# Side-chain substitutions in a minibinder against a Mesonia viral A-type inclusion protein

The target is the viral A-type inclusion protein from Mesonia.

Target sequence: MKKTLLLIFSAMLLASCGETPKPSKEKIHYDESIDEILAVHDEVMPKMGELSSLIEKTETKIDTTIDGKRFKVVNQELKDAHDFMMTWMKDFGEKFPNALKDTTYASEEYKKREPLLKEEKEEVREMKDRVNSSIKSAEKLLTQTDK

Starting binder sequence: SKKEALKELILEQVPDAPEDAVDIFIDEYGDWWLEQFELVAAADEAEREAAAEELIKFLVVFVRIHVRQLRKEWARLGITKGQRGAFRRARRRR

Here is the predicted structure of the unmutated complex.
């Protein structure tokens, strides 16, 4: 057996013996909370095209009639939901700049961030509810007045 | 094409994004993002540069979210790099 090959193999084993730190329970909880928030985002964001289409369609129906005024309200609700999606993304990126990287914090930082995560879970659900509600309202009105 | 220009912009801004993930992003959101950039291009000249910089910030955040979530989905489903083309085709059909 060649002693040179054994030395190279041993050196490779020693280089591999460095332990990657196991993530703390706090990091696991934080990353899972971010994943929960982003799962709601992923459910909603495919609807951006539908929002844009409904904004355009309802806008053509705005006029001074009773129905036209109802379309104005729904059109504004759609625009507000679309704006909330954009604002949410900007605010998320500012609040959680390291969530989109694999980042480890000191234990005290996770404690500080827990209320921010809790608030963000509520914000992303509110965004989802606004998007879905505005789409539902627009589709209902378009169906009721289709003629 | 406009979608190829968008892909080049994304890869310039997020160079660590997998090209397959960017392709899926453009399949799903590309038309919407091109519309947003066209609205910016039509804005008043005095506001156009600032609006474009702001829109690019939103784009970067959205792409990074998409990449994070897609990597997790690929891992969950056992999608290898060679299977990403088939994954993309199936995703476009849903």
């Amino acid at each position: 057996m060649k002693k040179t090959l054994l030395l190279i193999f041993s050196a490779m084993l020693l280089a591999s013996c460095g332990e990657t730190p196991k993530p703390s329970k706090e990091k696991i909880h934080y990353d899972e909370s971010i994943d929960e928030i982003l799962a709601v985002h992923d459910e909603v964001m495919p609807k951006m095209g539908e929002l844009s289409s409904l904004i355009e369609k309802t806008e053509t129906k705005i006029d001074t009639t009773i129905d036209g005024k109802r379309f104005k309200v729904v059109n504004q609700e759609l625009k507000d939901a679309h704006d909330f999606m954009m604002t949410w993304m900007k605010d998320f990126g500012e609040k959680f700049p390291n969530a989109l990287k694999d980042t480890t914090y000191a234990s005290e930082e996770y404690k500080k961030r827990e209320p921010l995560l809790k608030e963000e879970k509520e914000e992303v659900r509110e965004m989802k509810d606004r998007v879905n509600s505005s789409i539902k309202s627009a589709e209902k009105l378009l169906t009721q007045t289709d003629k | 094409s406009k979608k190829e220009a968008l892909k080049e912009l994304i890869l310039e801004q997020v160079p660590d994004a997998p090209e397959d993930a960017v392709d899926i992003f453009i399949d799903e959101y590309g038309d919407w993002w091109l519309e947003q950039f066209e609205l910016v291009a039509a804005a008043d000249e005095a506001e156009r540069e600032a609006a474009a910089e702001e829109l690019i910030k939103f784009l970067v955040v959205f792409v990074r979210i998409h990449v994070r979530q897609l990597r997790k989905e690929w891992a969950r489903l056992g999608i290898t790099k060679g299977q990403r083309g088939a994954f993309r085709r199936a995703r476009r059909r849903r």

All structures and binding outcomes described here are computed, not measured.

## F62I and K72Y

Checked in silico, F62I with K72Y looks like a large downgrade. In the binder's third helix, F62 originally rests against target H41, M45, M48 and M89, while K72 forms a salt bridge with target D35. The variant cannot be placed reliably, and neither substitution can be blamed alone. The starting sequence remains the working design.

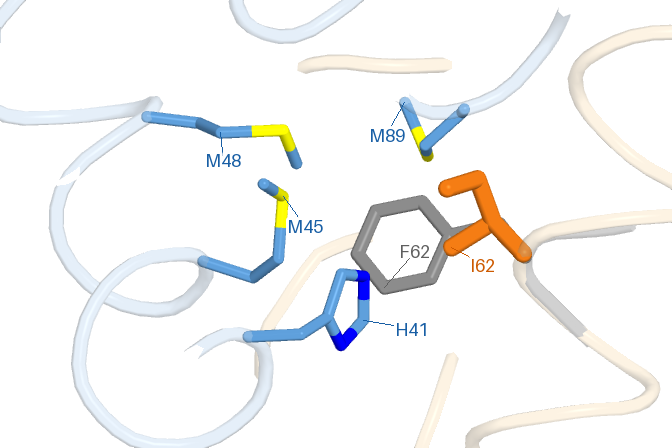
F62I overlaid on the earlier pose beside target H41, M45, M48 and M89, with the old side chain gray, the new one orange and target residues blue. In every panel, a dashed line is a polar contact in that particular model; some don't hold up in repeat predictions, and the text doesn't count them.

## E54F and F62I

If E54F and F62I are made together, predicted binding falls sharply. Binder E54, also in helix 3, only grazes target K90 beforehand, and no dependable binding geometry emerges afterwards. Both discarded pairs share F62I, suggesting, without proving, that β-branched isoleucine fits this site poorly.

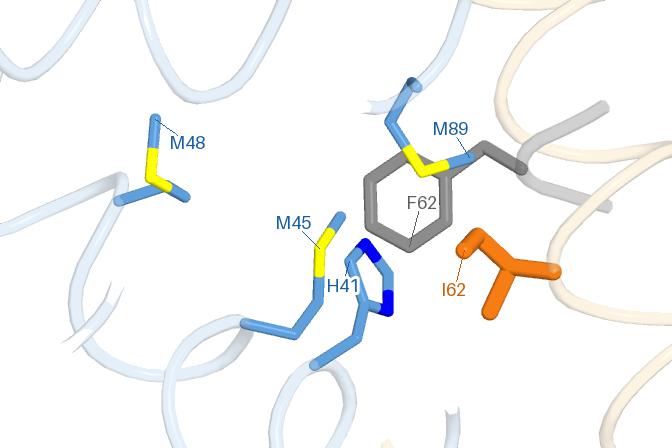
F62I with target H41, M45, M48 and M89.

## E35K and F58M

Against the working design, E35K with F58M is predicted to give a better binder, and both are kept. In helix 2, binder E35 scarcely reaches target S52, whereas K35 forms a salt bridge with target E56. Binder M58 preserves the phenylalanine's contacts with target M86 and K90, although F62 loses target M48. Either the new charge pair or the more flexible methionine could account for the gain.

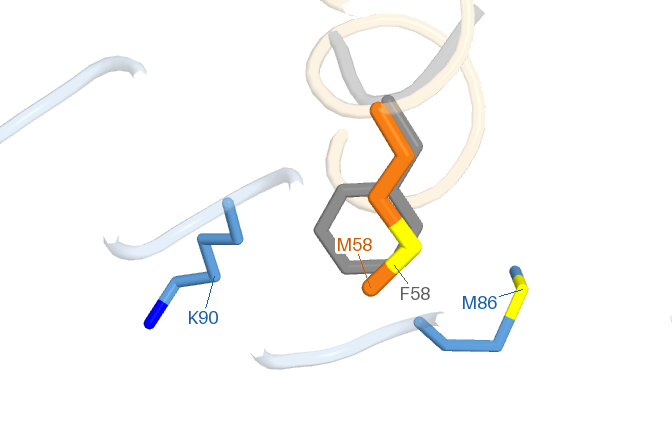
F58M beside target M86 and K90.

## V61A and R64E

V61A with R64E renders the binder far less potent in prediction. In helix 3, V61 lightly brushes target M89, F92, G93 and L100, and R64 lies against L100. The rejected variant has no credible pose, so the effects of shrinking valine and reversing the charge remain unresolved.

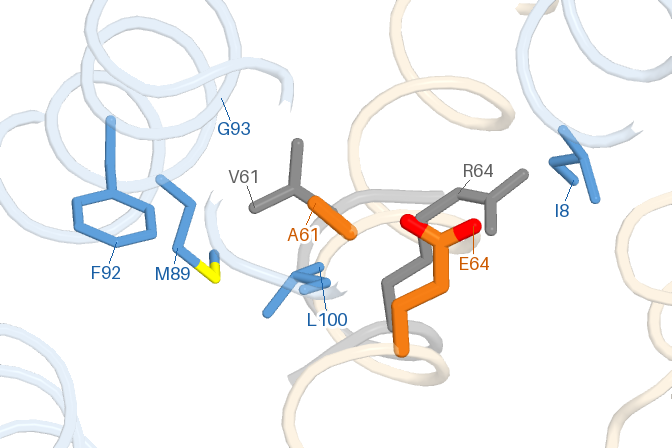
V61A and R64E near target M89, F92, G93 and L100.

## I65W and R68V

Evaluated computationally, I65W with R68V appears to be a severe setback. Binder I65 nestles against target L38, H41 and L100, while R68 pairs with target D35 and hydrogen-bonds to the backbone of A99. The variant finds no convincing placement and is dropped. Tryptophan may be too bulky here, and valine cannot replace arginine's polar interactions.

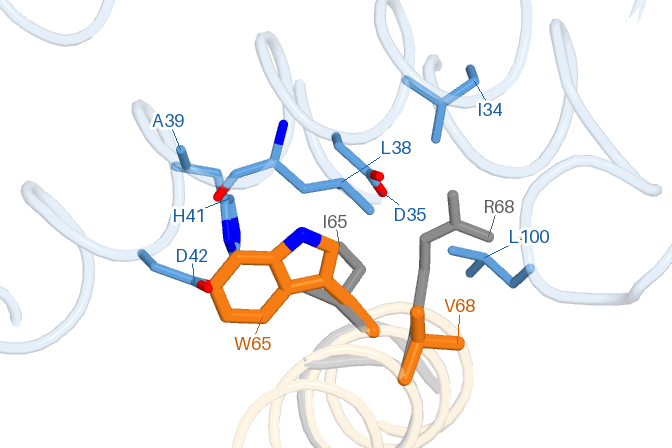
I65W and R68V overlaid on the earlier pose near target D35, L38, H41 and L100.

## K72D

When K72D is made alone, modelled binding drops steeply. The binder's lysine had formed a salt bridge with target D35, and the variant's orientation is uncertain. Aspartate plausibly turns that attraction into repulsion, and the working design retains lysine.

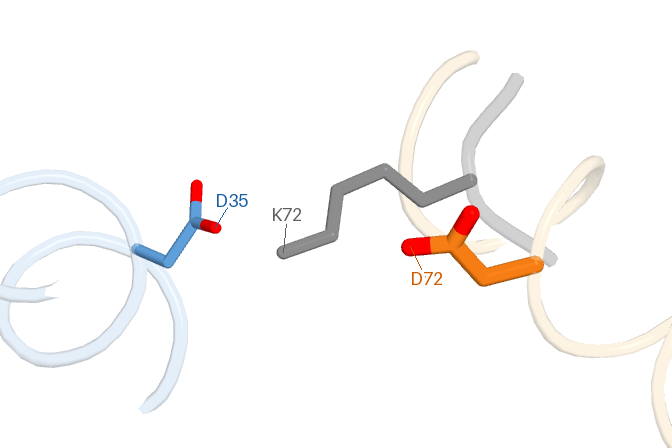
K72D with target D35.

## W32Y

Relative to the working design, W32Y is expected to improve binding, and it is carried forward. In binder helix 2, tryptophan contacts target M48, H82 and M86, with hydrogen bonds to S52 and the M48 backbone. Tyrosine keeps the packing against M48 and H82 and hydrogen-bonds to H82 instead. Binder W33, F62 and R68 gain contacts with target M86, M48 and L38, respectively, so the smaller ring may let the helices settle more closely.

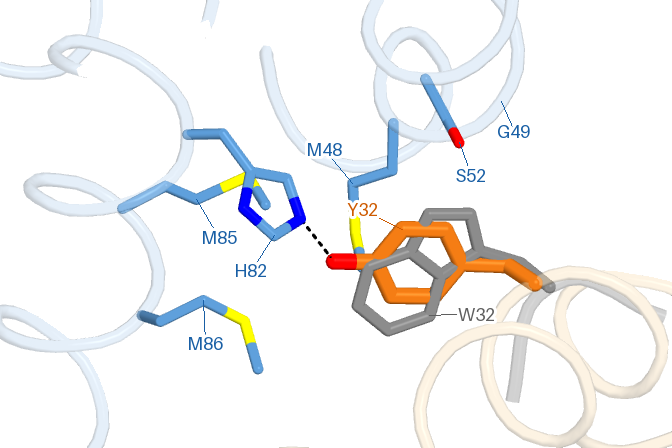
W32Y among target M48, S52, H82 and M86.

## R64L

R64L leaves the binder's predicted potency essentially unchanged and is not adopted. Leucine leans on target L100 just as arginine does, suggesting that this contact needs no positive charge.

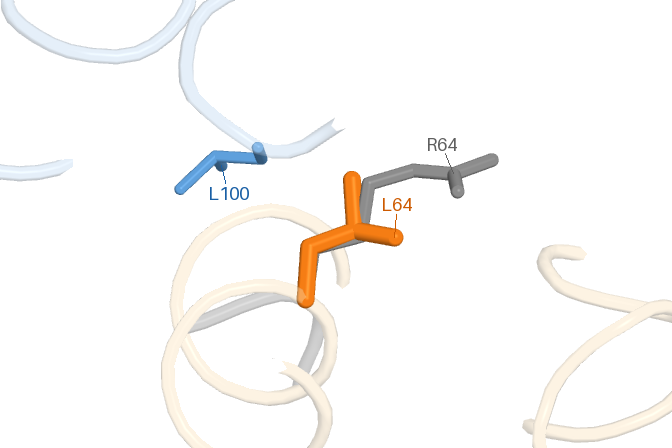
R64L beside target L100.

## I65S

Tested in silico, I65S looks like a major downgrade. Serine gains a hydrogen bond to target D42 but gives up isoleucine's packing against target L38, H41 and L100. Binder Y32, V61 and F62 also lose packing contacts. The polar bond apparently cannot repay the loss of a hydrophobic anchor, and I65 stays.

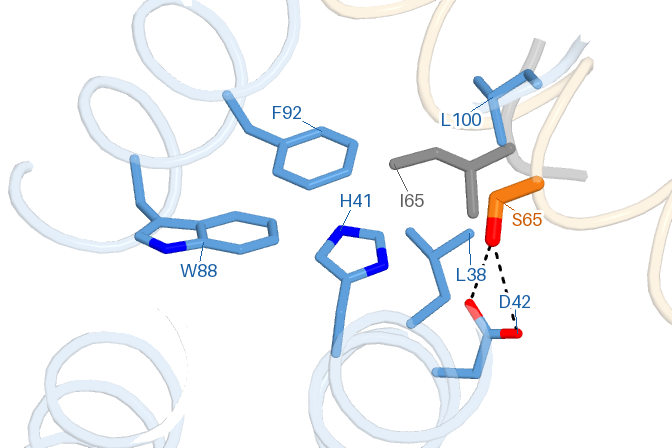
I65S near target L38, H41, D42 and L100.

## F62D

If F62D is introduced, predicted binding rises greatly, and the substitution joins the working design. Phenylalanine contacts target H41, M45, M48 and M89; aspartate keeps M45 and M89 and hydrogen-bonds to H41. Binder Y32 and W33 now reach target M45, and binder Q36 bonds to target H82, although Q69 loses its hydrogen bond to target D42. A compact polar side chain may suit the histidine while making room for helix 2.

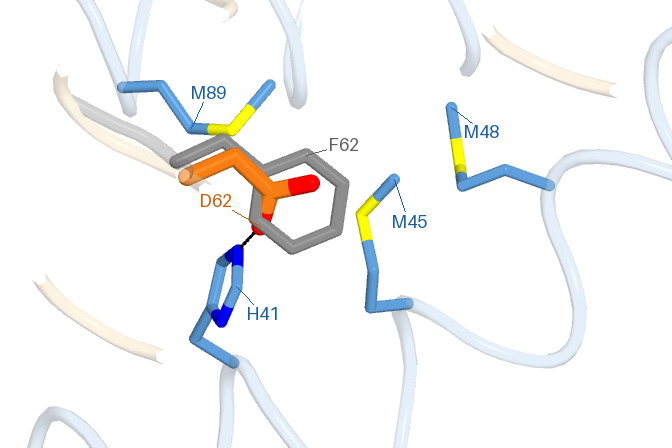
F62D among target H41, M45, M48 and M89.

## K72I

Compared with the working design, K72I is predicted to bind about equally well and is not retained. The salt bridge to target D35 gives way to a glancing contact. That bridge seems dispensable in this background, so the earlier K72D penalty may mainly reflect repulsion.

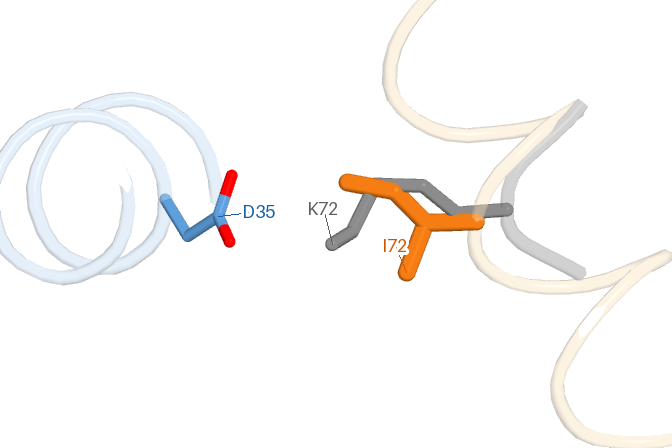
K72I beside target D35.

## R64A

R64A makes the modelled binder neither more nor less potent. Even alanine maintains the contact with target L100, implying that arginine's length adds little. The working design keeps R64.

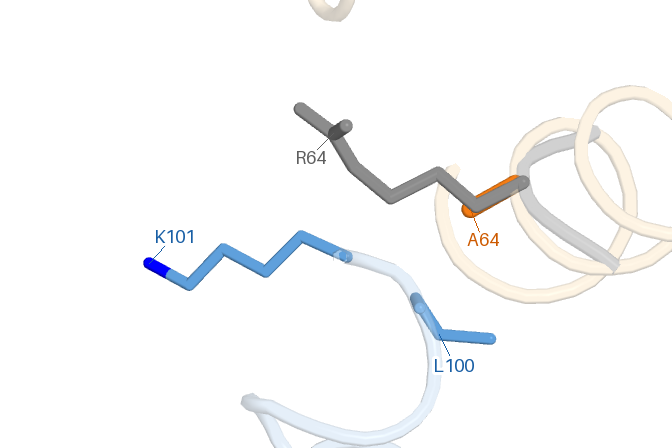
R64A near target L100 and K101.

## K35Q and D62N

Checked computationally, K35Q with D62N looks like a wash, and neither is kept. Binder Q35 loses the salt bridge and only skims target S52 and E56. Binder N62 still meets target M45 and M89 but lacks the bond to H41. Neither lost interaction appears essential here.

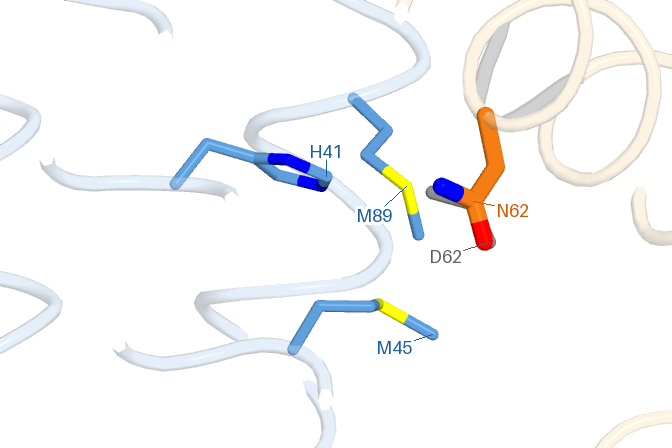
D62N with target H41, M45 and M89.

## Y32E and E54K

With Y32E and E54K in place, expected binding goes down sharply. Binder E32 touches target M48 and bonds to S52, but abandons tyrosine's contacts with M45 and H82. Binder E54 had formed a salt bridge with target K90, whereas K54 finds no lasting partner. The bond from binder D62 to target H41 also disappears. Lost aromatic packing and like-charge repulsion could both contribute, and the pair is rejected.

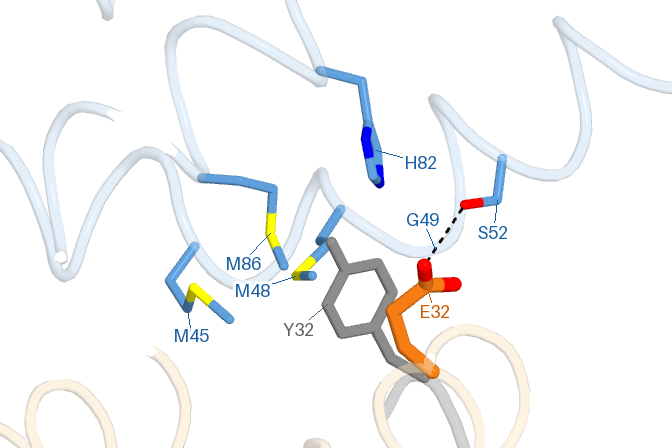
Y32E among target M45, M48, S52 and H82.

## A43L and R64K

Against the working design, A43L with R64K is predicted to make little difference and is set aside. Binder position 43 lies in a loop, where neither residue consistently reaches the target. Binder K64 simply preserves the contact with target L100.

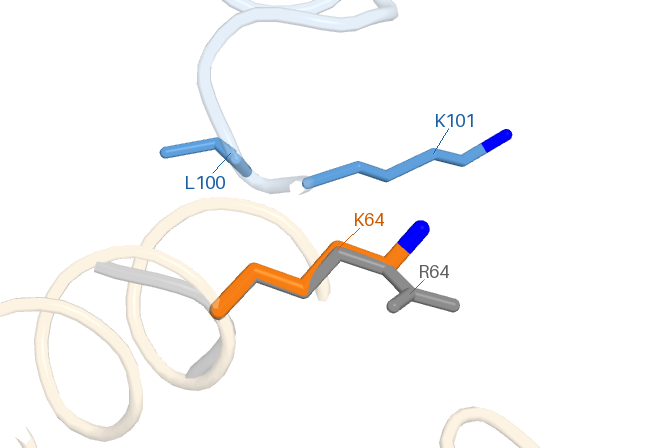
R64K near target L100 and K101.

## M58K

M58K leaves computed potency about where it was and is not adopted. Lysine lies against target M86 and K90, presumably using its hydrocarbon stem much as methionine does. Binder Y32 gains a contact with target M86, while binder E54 loses its salt bridge to K90.

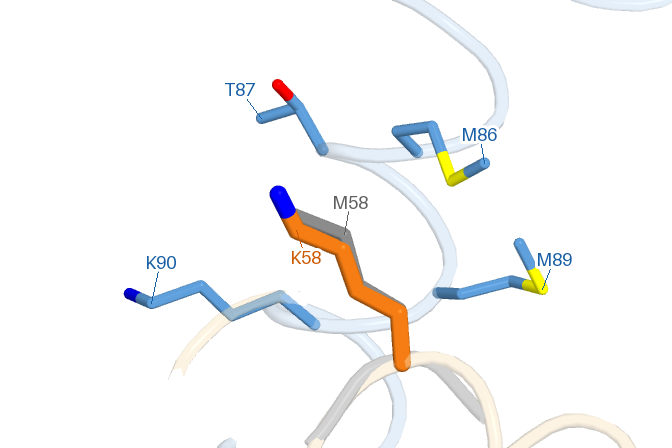
M58K beside target M86, T87, M89 and K90.

## M58K and D62N

Assessed in silico, M58K with D62N looks neutral, so this step leaves the working design unchanged. Both positions keep their packing, but the hydrogen bond to target H41 and the salt bridge to target K90 are lost. New contacts from binder Y32 to target M86 and from binder Q36 to target S52 may compensate.

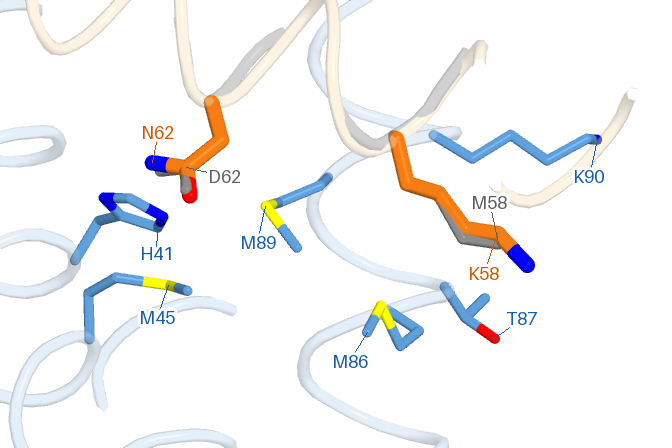
M58K and D62N with target H41, M45, M86, M89 and K90.

## The design with W32Y, E35K, F58M and F62D

The best design overall carries these four substitutions and is predicted to bind far better than the start.

Final binder sequence: SKKEALKELILEQVPDAPEDAVDIFIDEYGDYWLKQFELVAAADEAEREAAAEELIKMLVVDVRIHVRQLRKEWARLGITKGQRGAFRRARRRR

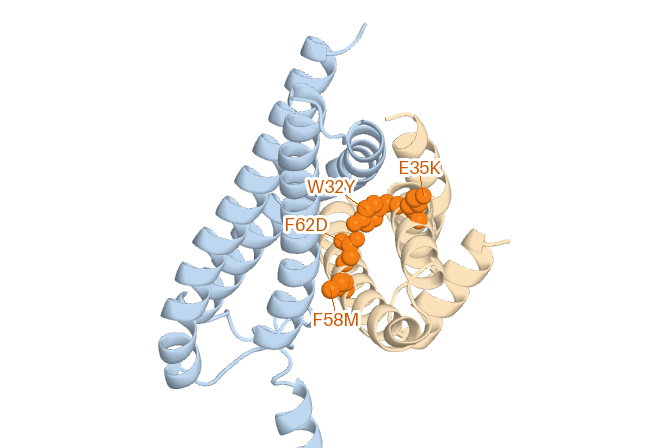
The final complex, with the target pale blue, the binder pale orange and the side chains that differ from the start as orange spheres.

The predictions favor a binder whose second and third helices cover the target's methionine-rich surface (M45, M48, M86 and M89) and offer polar groups near target H41 and H82. The clearest preferences are tyrosine at binder position 32, a medium-sized hydrophobe such as isoleucine at 65, and a compact polar residue at 62, where aspartate is favored over phenylalanine and asparagine appears comparable. Binder Y29, W33, V61 and R68 supply further contacts, though their individual contributions are untested.

Binder position 58 accepts methionine or lysine, 64 tolerates leucine, alanine or lysine, and the salt bridges from 35, 54 and 72 each appear dispensable. The predictions argue against serine at 65 and an acid at 72, facing target D35. Isoleucine at 62, tryptophan at 65 and glutamate at 32 or 64 also warrant caution, although that evidence comes only from paired substitutions.